Biochemist: The target is a bacterial DUF493 domain-containing protein, with this sequence: MKEKPKIDYPCEWSYTIITTDSDGMMKEVENLLGGKEYILTLSKKSSKGKYTSYNLTIMVKDEEERNSYFQGLQSINLIKFLI

The starting minibinder is: DLDKKYKKIAIKILEGFGLEFLEAMEDGDPKKIKKILKEITKFIKKFEKTLTDPRLRQFVAKIIPKFKSIAKSDEKDEVQEFAALARAFIQVLQ

How does it sit?

Structural biologist: Binder helix 1 lies across the target's strands and reaches the loop from Ser46 to Tyr51. Helix 4 rests against target Phe70, Phe81 and Ile83. All structures and outcomes here come from computation, not from experiment.

Biochemist: The first trial makes two changes in helix 1, Glu15Arg and Leu19Phe. Glu15 hydrogen-bonds to target Ser43 and Ser53 and touches Thr16 and Lys44, while Leu19 nestles among target residues including Ile18 and Tyr51. Does the pair make the binder less effective?

Structural biologist: Yes, it is predicted to be far less effective. No reliable bound arrangement emerges, so neither change can be singled out. The starting design remains the running best.

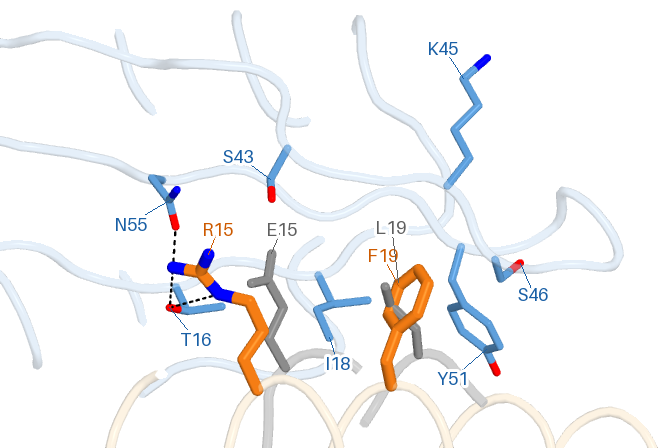
Leu19Phe and Glu15Arg near target Thr16, Ile18, Ser43 and Tyr51, with old side chains gray, new ones orange and target residues blue. The close-ups each come from a single predicted structure, whose polar contacts are dashed; a bond that most other predictions lack is treated as absent in the text.

Biochemist: Ile90, in helix 4, has no consistent contact with the target. True or false: Ile90Leu would boost affinity.

Structural biologist: True, predicted affinity goes up. Leu90 meets target Ile83, although binder Gln94 leaves target Trp13. Leucine branches farther from the backbone than isoleucine, which probably helps it reach this hydrophobic neighbor. The change joins the running best.

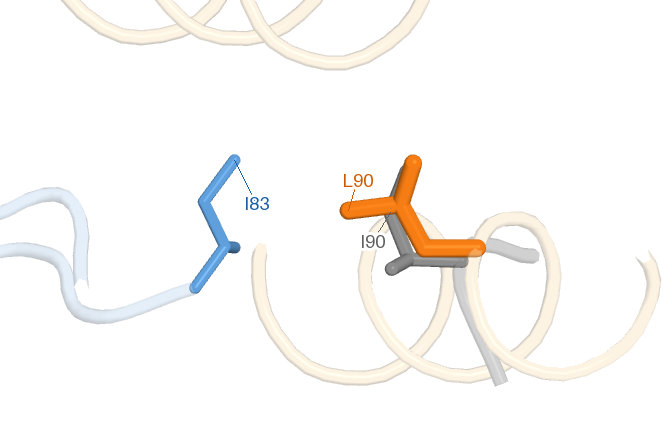
Ile90Leu beside target Ile83.

Biochemist: Weaker or stronger with Glu26Asp and Gln94Asn? Glu26, in helix 1, hydrogen-bonds to target Tyr51, and Gln94, at the binder's tail, now rests on target Pro5.

Structural biologist: Stronger, by prediction. Asp26 keeps the hydrogen bond, lies against target Tyr51 and Lys50, and forms a salt bridge with that lysine. Asn94 settles on target Ile7, while helix 1 gives up a few contacts elsewhere. The shorter acid may place its charge better, but the credit belongs to the pair, and both are carried forward.

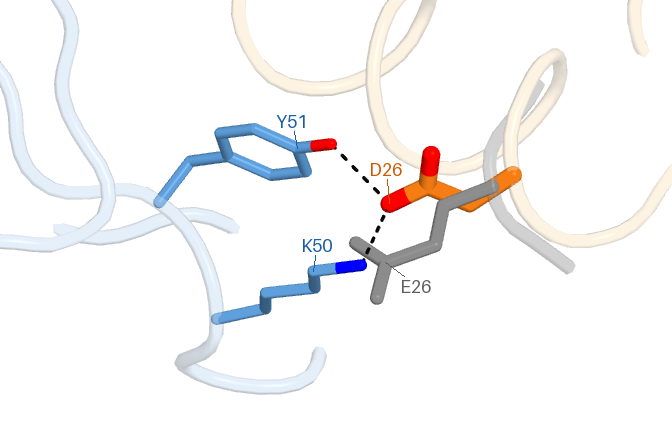
Glu26Asp with target Lys50 and Tyr51.

Biochemist: Neither Gln80 nor Gln91, in helix 4, steadily touches the target. Do Gln80Tyr and Gln91Glu make the binder less effective?

Structural biologist: Yes, less effective in the model. Tyr80 only grazes target Gln74, and Glu91 forms a salt bridge with target Arg66. That sounds favorable, so the contacts don't explain the decline. Neither change is kept.

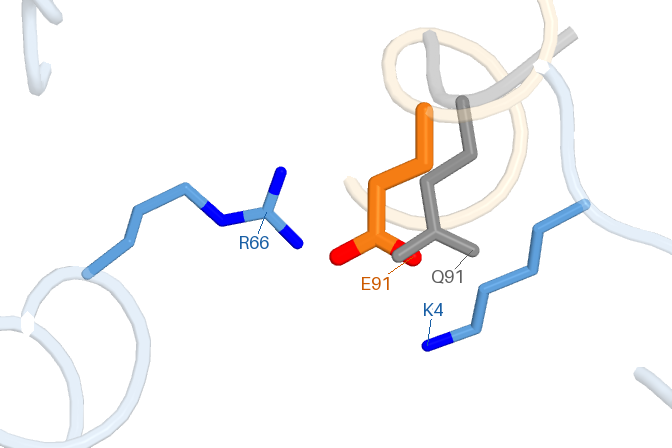
Gln91Glu with target Lys4 and Arg66.

Biochemist: True or false: Gln91Glu alone, replacing that same unengaged glutamine, would raise affinity.

Structural biologist: False; computed affinity goes down. Here Glu91 just brushes target Lys4, with no bridge to Arg66. The acid is unfavorable with or without Tyr80, for no clear structural reason, so Gln91 stays.

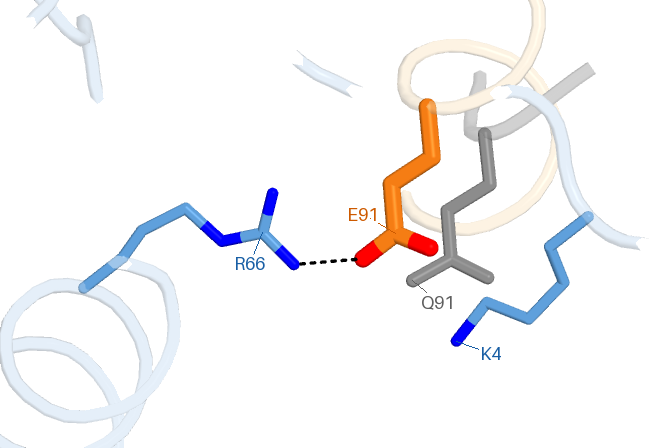
Gln91Glu on its own, with target Lys4 and Arg66.

Biochemist: Also in helix 4, Glu75 has no regular partner, while Arg87 lies against target Phe70 and Ile83 and hydrogen-bonds to the backbone of target Leu82. Weaker or stronger with Glu75Phe and Arg87Leu?

Structural biologist: Predicted to be weaker, so both are dropped. Phe75 finds no partner either. Leu87 keeps both hydrophobic contacts, but its side chain cannot hydrogen-bond, and the link to target Leu82 disappears. That is a plausible cost, though Phe75 may contribute.

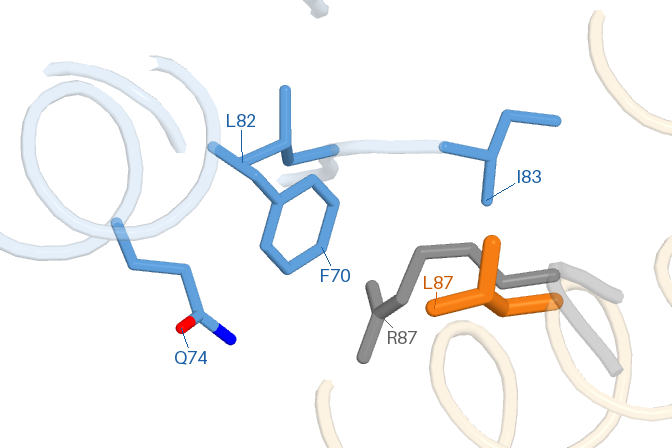
Arg87Leu among target Phe70, Gln74, Leu82 and Ile83.

Biochemist: Does Arg87Asn, replacing the same arginine at target Phe70, Leu82 and Ile83, leave the binder less effective?

Structural biologist: No; it is predicted to be about equally effective. Asn87 preserves both hydrophobic contacts and the backbone hydrogen bond. Together with the leucine result, this suggests that hydrogen bonding matters more here than length or positive charge. With no gain, the running best keeps Arg87.

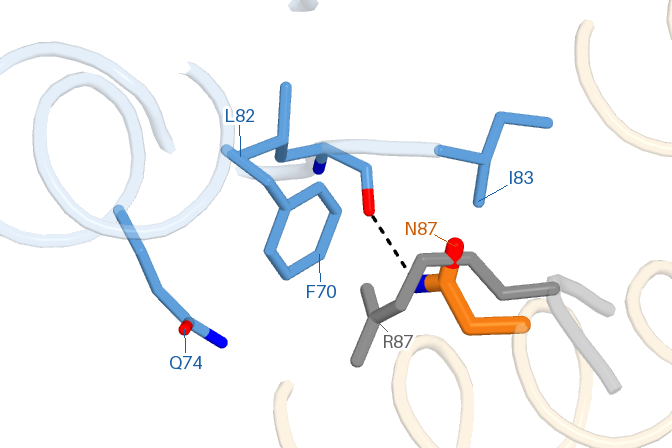
Arg87Asn among target Phe70, Gln74, Leu82 and Ile83.

Biochemist: Back to binder Glu15, which bonds to the two target serines and touches target Thr16 and Lys44. True or false: Glu15Arg by itself would boost affinity.

Structural biologist: False; expected affinity falls. Arg15 still bonds to both serines and adds target Asn55, but loses Lys44, and binder Leu22 parts from target Lys80. A positive side chain probably suits this lysine-rich stretch less well than an acid. Glu15 stays.

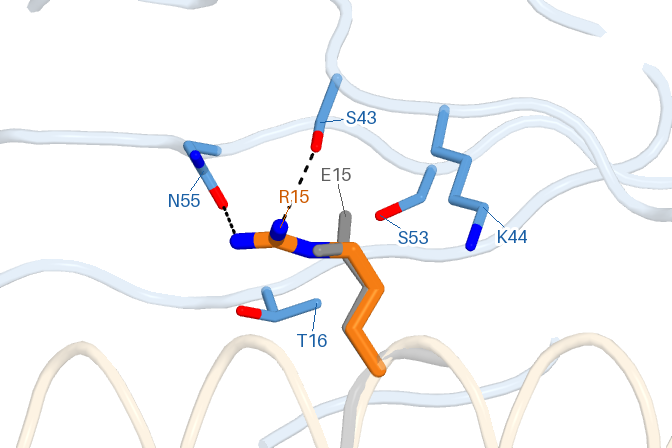
Glu15Arg with target Thr16, Ser43, Lys44, Ser53 and Asn55.

Biochemist: Weaker or stronger with Glu15Gln, at that same site, plus Arg55Gly? Binder Arg55 sits in helix 3 with no lasting target contact.

Structural biologist: Much weaker in the prediction, and both are discarded. Gln15 hydrogen-bonds to target Ser43, Ser53 and Asn55, yet it too loses Lys44. Gly55 makes no steady contact. Removing the negative charge may hurt, and glycine may loosen the helix, but this trial cannot separate the two.

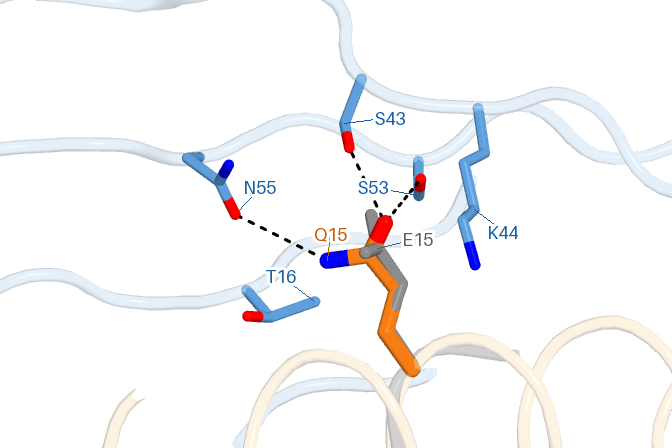
Glu15Gln with target Thr16, Ser43, Lys44, Ser53 and Asn55.

Biochemist: Binder Leu19 touches target Ile18, Lys44, Ser46, Tyr51 and Ser53, while Phe59, in helix 3, has no stable contact. Do Leu19Phe and Phe59Leu make the binder less effective?

Structural biologist: No; modelled binding is about the same. Phe19 adds target Lys45 and Thr52, and Leu59 remains uninvolved. However, binder Glu20 loses one hydrogen bond to target Ser47, and binder Glu23 no longer nestles against target Ser46. The ring seems to fit at some expense to its neighbors. The running best is unchanged.

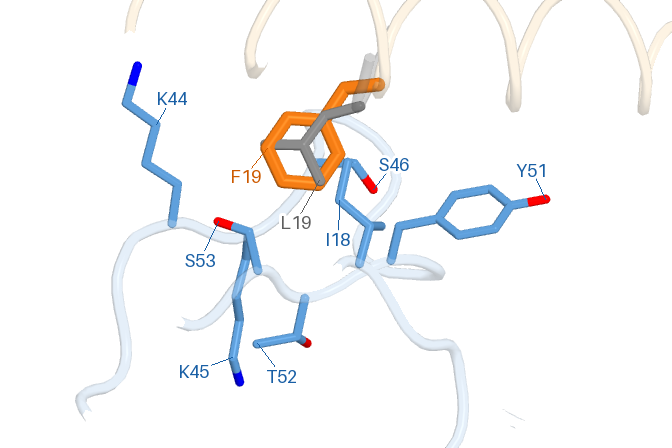
Leu19Phe with target Ile18, Lys44, Lys45, Ser46, Tyr51, Thr52 and Ser53.

Biochemist: Ile11, in helix 1, only skims target Thr16 and Ile83, and Leu56, in helix 3, has no steady partner. True or false: Ile11Phe with Leu56Lys would boost affinity.

Structural biologist: False; predicted affinity stays roughly level. Phe11 spreads over target Ser14, Tyr15, Thr16 and Ile83, while Lys56 doesn't engage. There appears to be room for a ring, but the wider contact brings this pair no net benefit, and neither is kept.

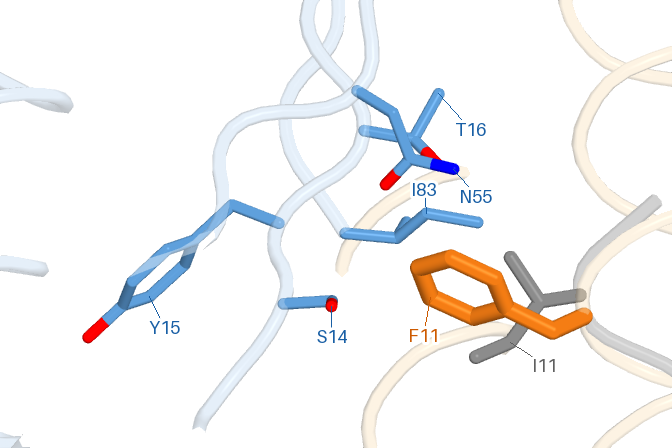
Ile11Phe with target Ser14, Tyr15, Thr16 and Ile83.

Biochemist: Weaker or stronger with Ile11Thr, at that lightly touching position, and Phe82Tyr? Phe82, in helix 4, leans on target Phe81.

Structural biologist: Far weaker, as computed. Thr11 still skims the same residues, but Tyr82 loses hold of target Phe81. Binder Arg87 also loses its backbone hydrogen bond, and Leu90 its contact with target Ile83. The added hydroxyl may disturb how helix 4 sits, although threonine could also unsettle the binder. Both are dropped.

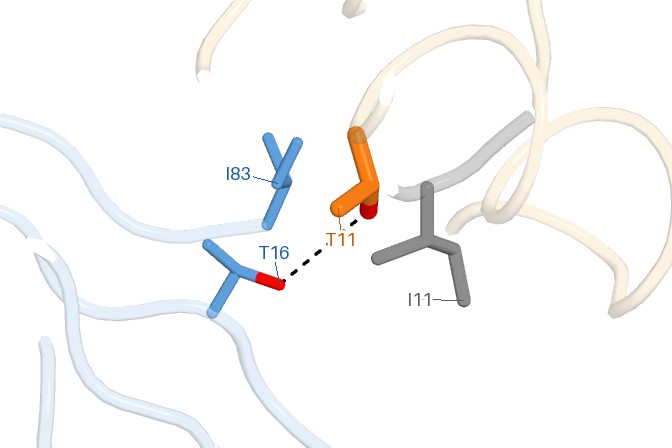
Ile11Thr with target Thr16 and Ile83.

Biochemist: Leu14, in helix 1, makes glancing contact with target Phe81 and Ile83, next to binder Glu15 and its hold on the serines and Lys44. Do Leu14Thr and Glu15His make the binder less effective?

Structural biologist: Yes, far less effective by prediction, so neither stays. Thr14 meets target Thr16 and Ile83. His15 bonds to both serines and target Asn55 and touches target Tyr54, but, like arginine and glutamine, lets go of Lys44. Despite a few gains elsewhere, binder Leu90 leaves target Ile83. This again suggests the acid matters, though Thr14 may share the blame.

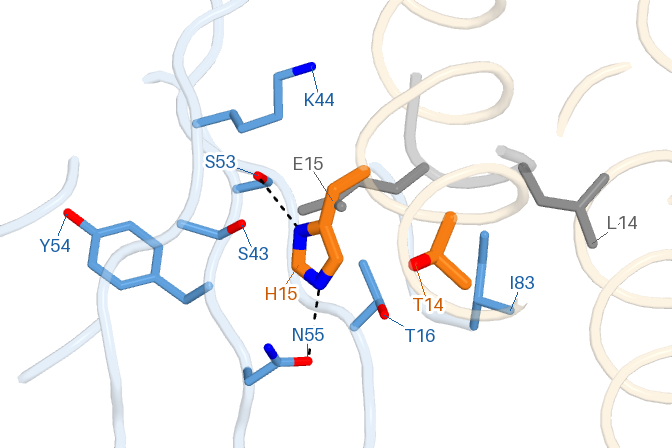
Glu15His and Leu14Thr with target Thr16, Ser43, Lys44, Ser53, Asn55 and Ile83.

Biochemist: In helix 1, Glu20 hydrogen-bonds to the side chain and backbone of target Ser47, and Leu22 touches target Ile18, Tyr51 and Lys80. True or false: Glu20Gln with Leu22Phe would boost affinity.

Structural biologist: False; modelled affinity drops sharply. Gln20 releases Ser47. Phe22 keeps leucine's partners and adds target Phe81, while binder Glu23 gains a bond to the Ser47 backbone but no longer rests on target Tyr51. The loop may need the carboxylate, or the ring may crowd its site. The running best takes neither.

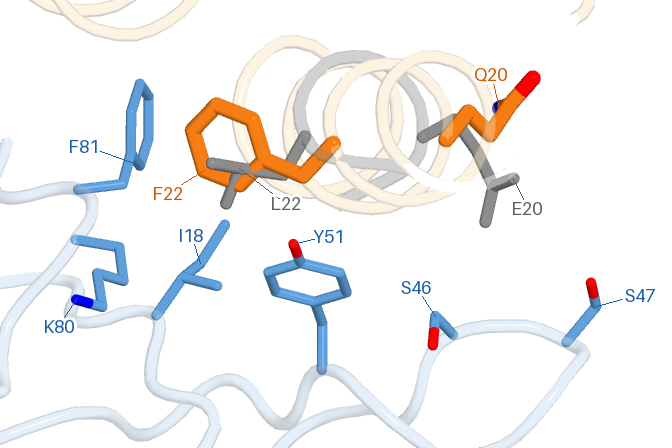
Leu22Phe and Glu20Gln with target Ile18, Ser47, Tyr51, Lys80 and Phe81.

Biochemist: Weaker or stronger with Leu56His, where the helix 3 leucine has no regular target contact?

Structural biologist: Neither; predicted binding is about level. His56 only brushes target Glu3. As with lysine earlier, this position seems too peripheral to matter much, and Leu56 stays.

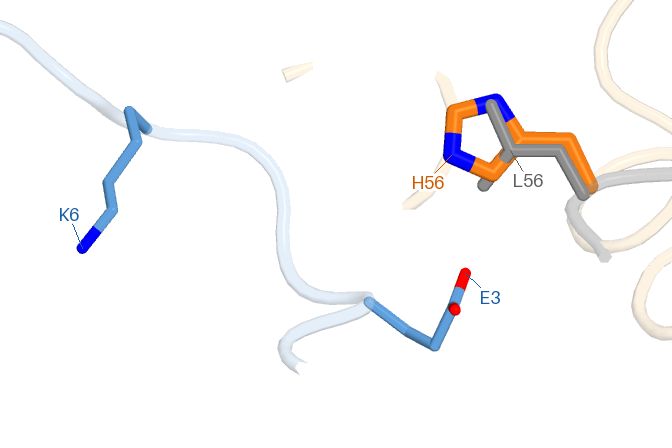
Leu56His with target Glu3 and Lys6.

Biochemist: Binder Glu20 holds target Ser47, and Ala83, in helix 4, sits against target Phe81. Do Glu20Ala and Ala83Leu make the binder less effective?

Structural biologist: Yes, less effective in the model. Ala20 loses Ser47, Leu83 reaches target Phe81 and Ile83, and the binder shifts. Binder Phe21 and Leu22 gain target Phe81, but binder Phe82 loses it, and binder Arg87 leaves target Phe70. Extra bulk may pry helix 4 out of place, though losing the loop anchor could also move it. Both changes are set aside.

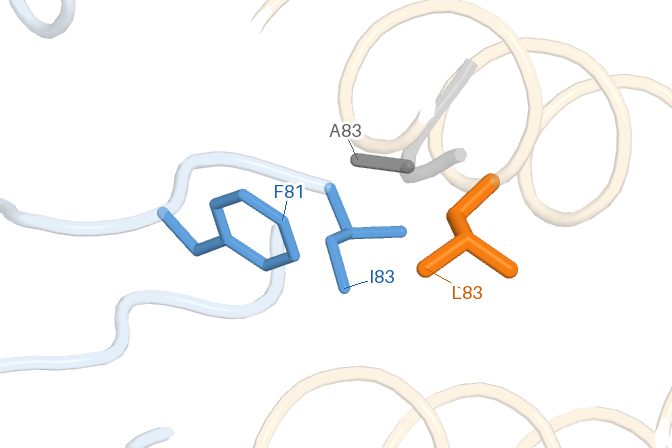
Ala83Leu with target Phe81 and Ile83, with the old binder overlaid on the new pose.

Biochemist: Which design is best overall?

Structural biologist: The one carrying Ile90Leu, Glu26Asp and Gln94Asn. It is predicted to bind better than the start, with a confidently modelled interface. Its sequence is: DLDKKYKKIAIKILEGFGLEFLEAMDDGDPKKIKKILKEITKFIKKFEKTLTDPRLRQFVAKIIPKFKSIAKSDEKDEVQEFAALARAFLQVLN

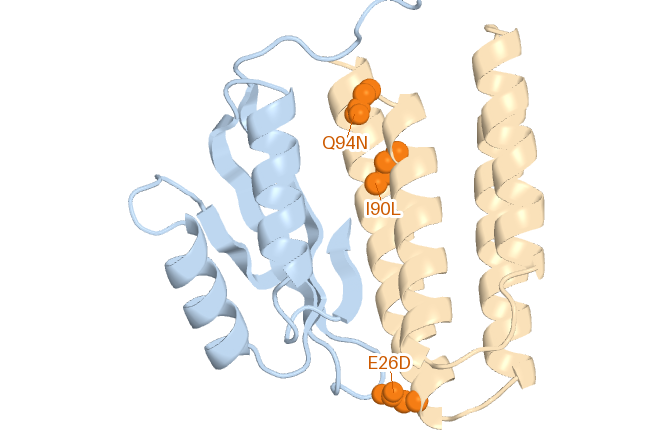
The whole final complex, with the target pale blue, the binder pale orange and side chains that differ from the start as orange spheres.

Biochemist: What does this target want from a binder?

Structural biologist: The predictions favor an acidic helix 1 facing the target's serines and lysines: Glu15 at Ser43, Lys44 and Ser53, Glu20 and Glu23 along the Ser46 to Gly49 loop, Asp26 at Lys50 and Tyr51, and Asp27 at Lys48. Between these acids, binder Leu19 and Leu22 supply hydrophobic cover for target Ile18 and Tyr51.

On helix 4, they favor Phe82 and a small Ala83 against target Phe81, a hydrogen-bonding arginine or asparagine at 87 for the backbone of target Leu82, and Leu90 against target Ile83. At the tail, binder Asn94 rests on target Ile7.

They disfavor replacing binder Glu15 or putting an acid at binder position 91. Removing Glu20, enlarging Leu22 or Ala83, and adding a hydroxyl to Phe82 also look risky, though that evidence comes only from paired changes. Rings at binder positions 11 and 19 can be accommodated, but their extra contacts bring no predicted gain in the pairs tried.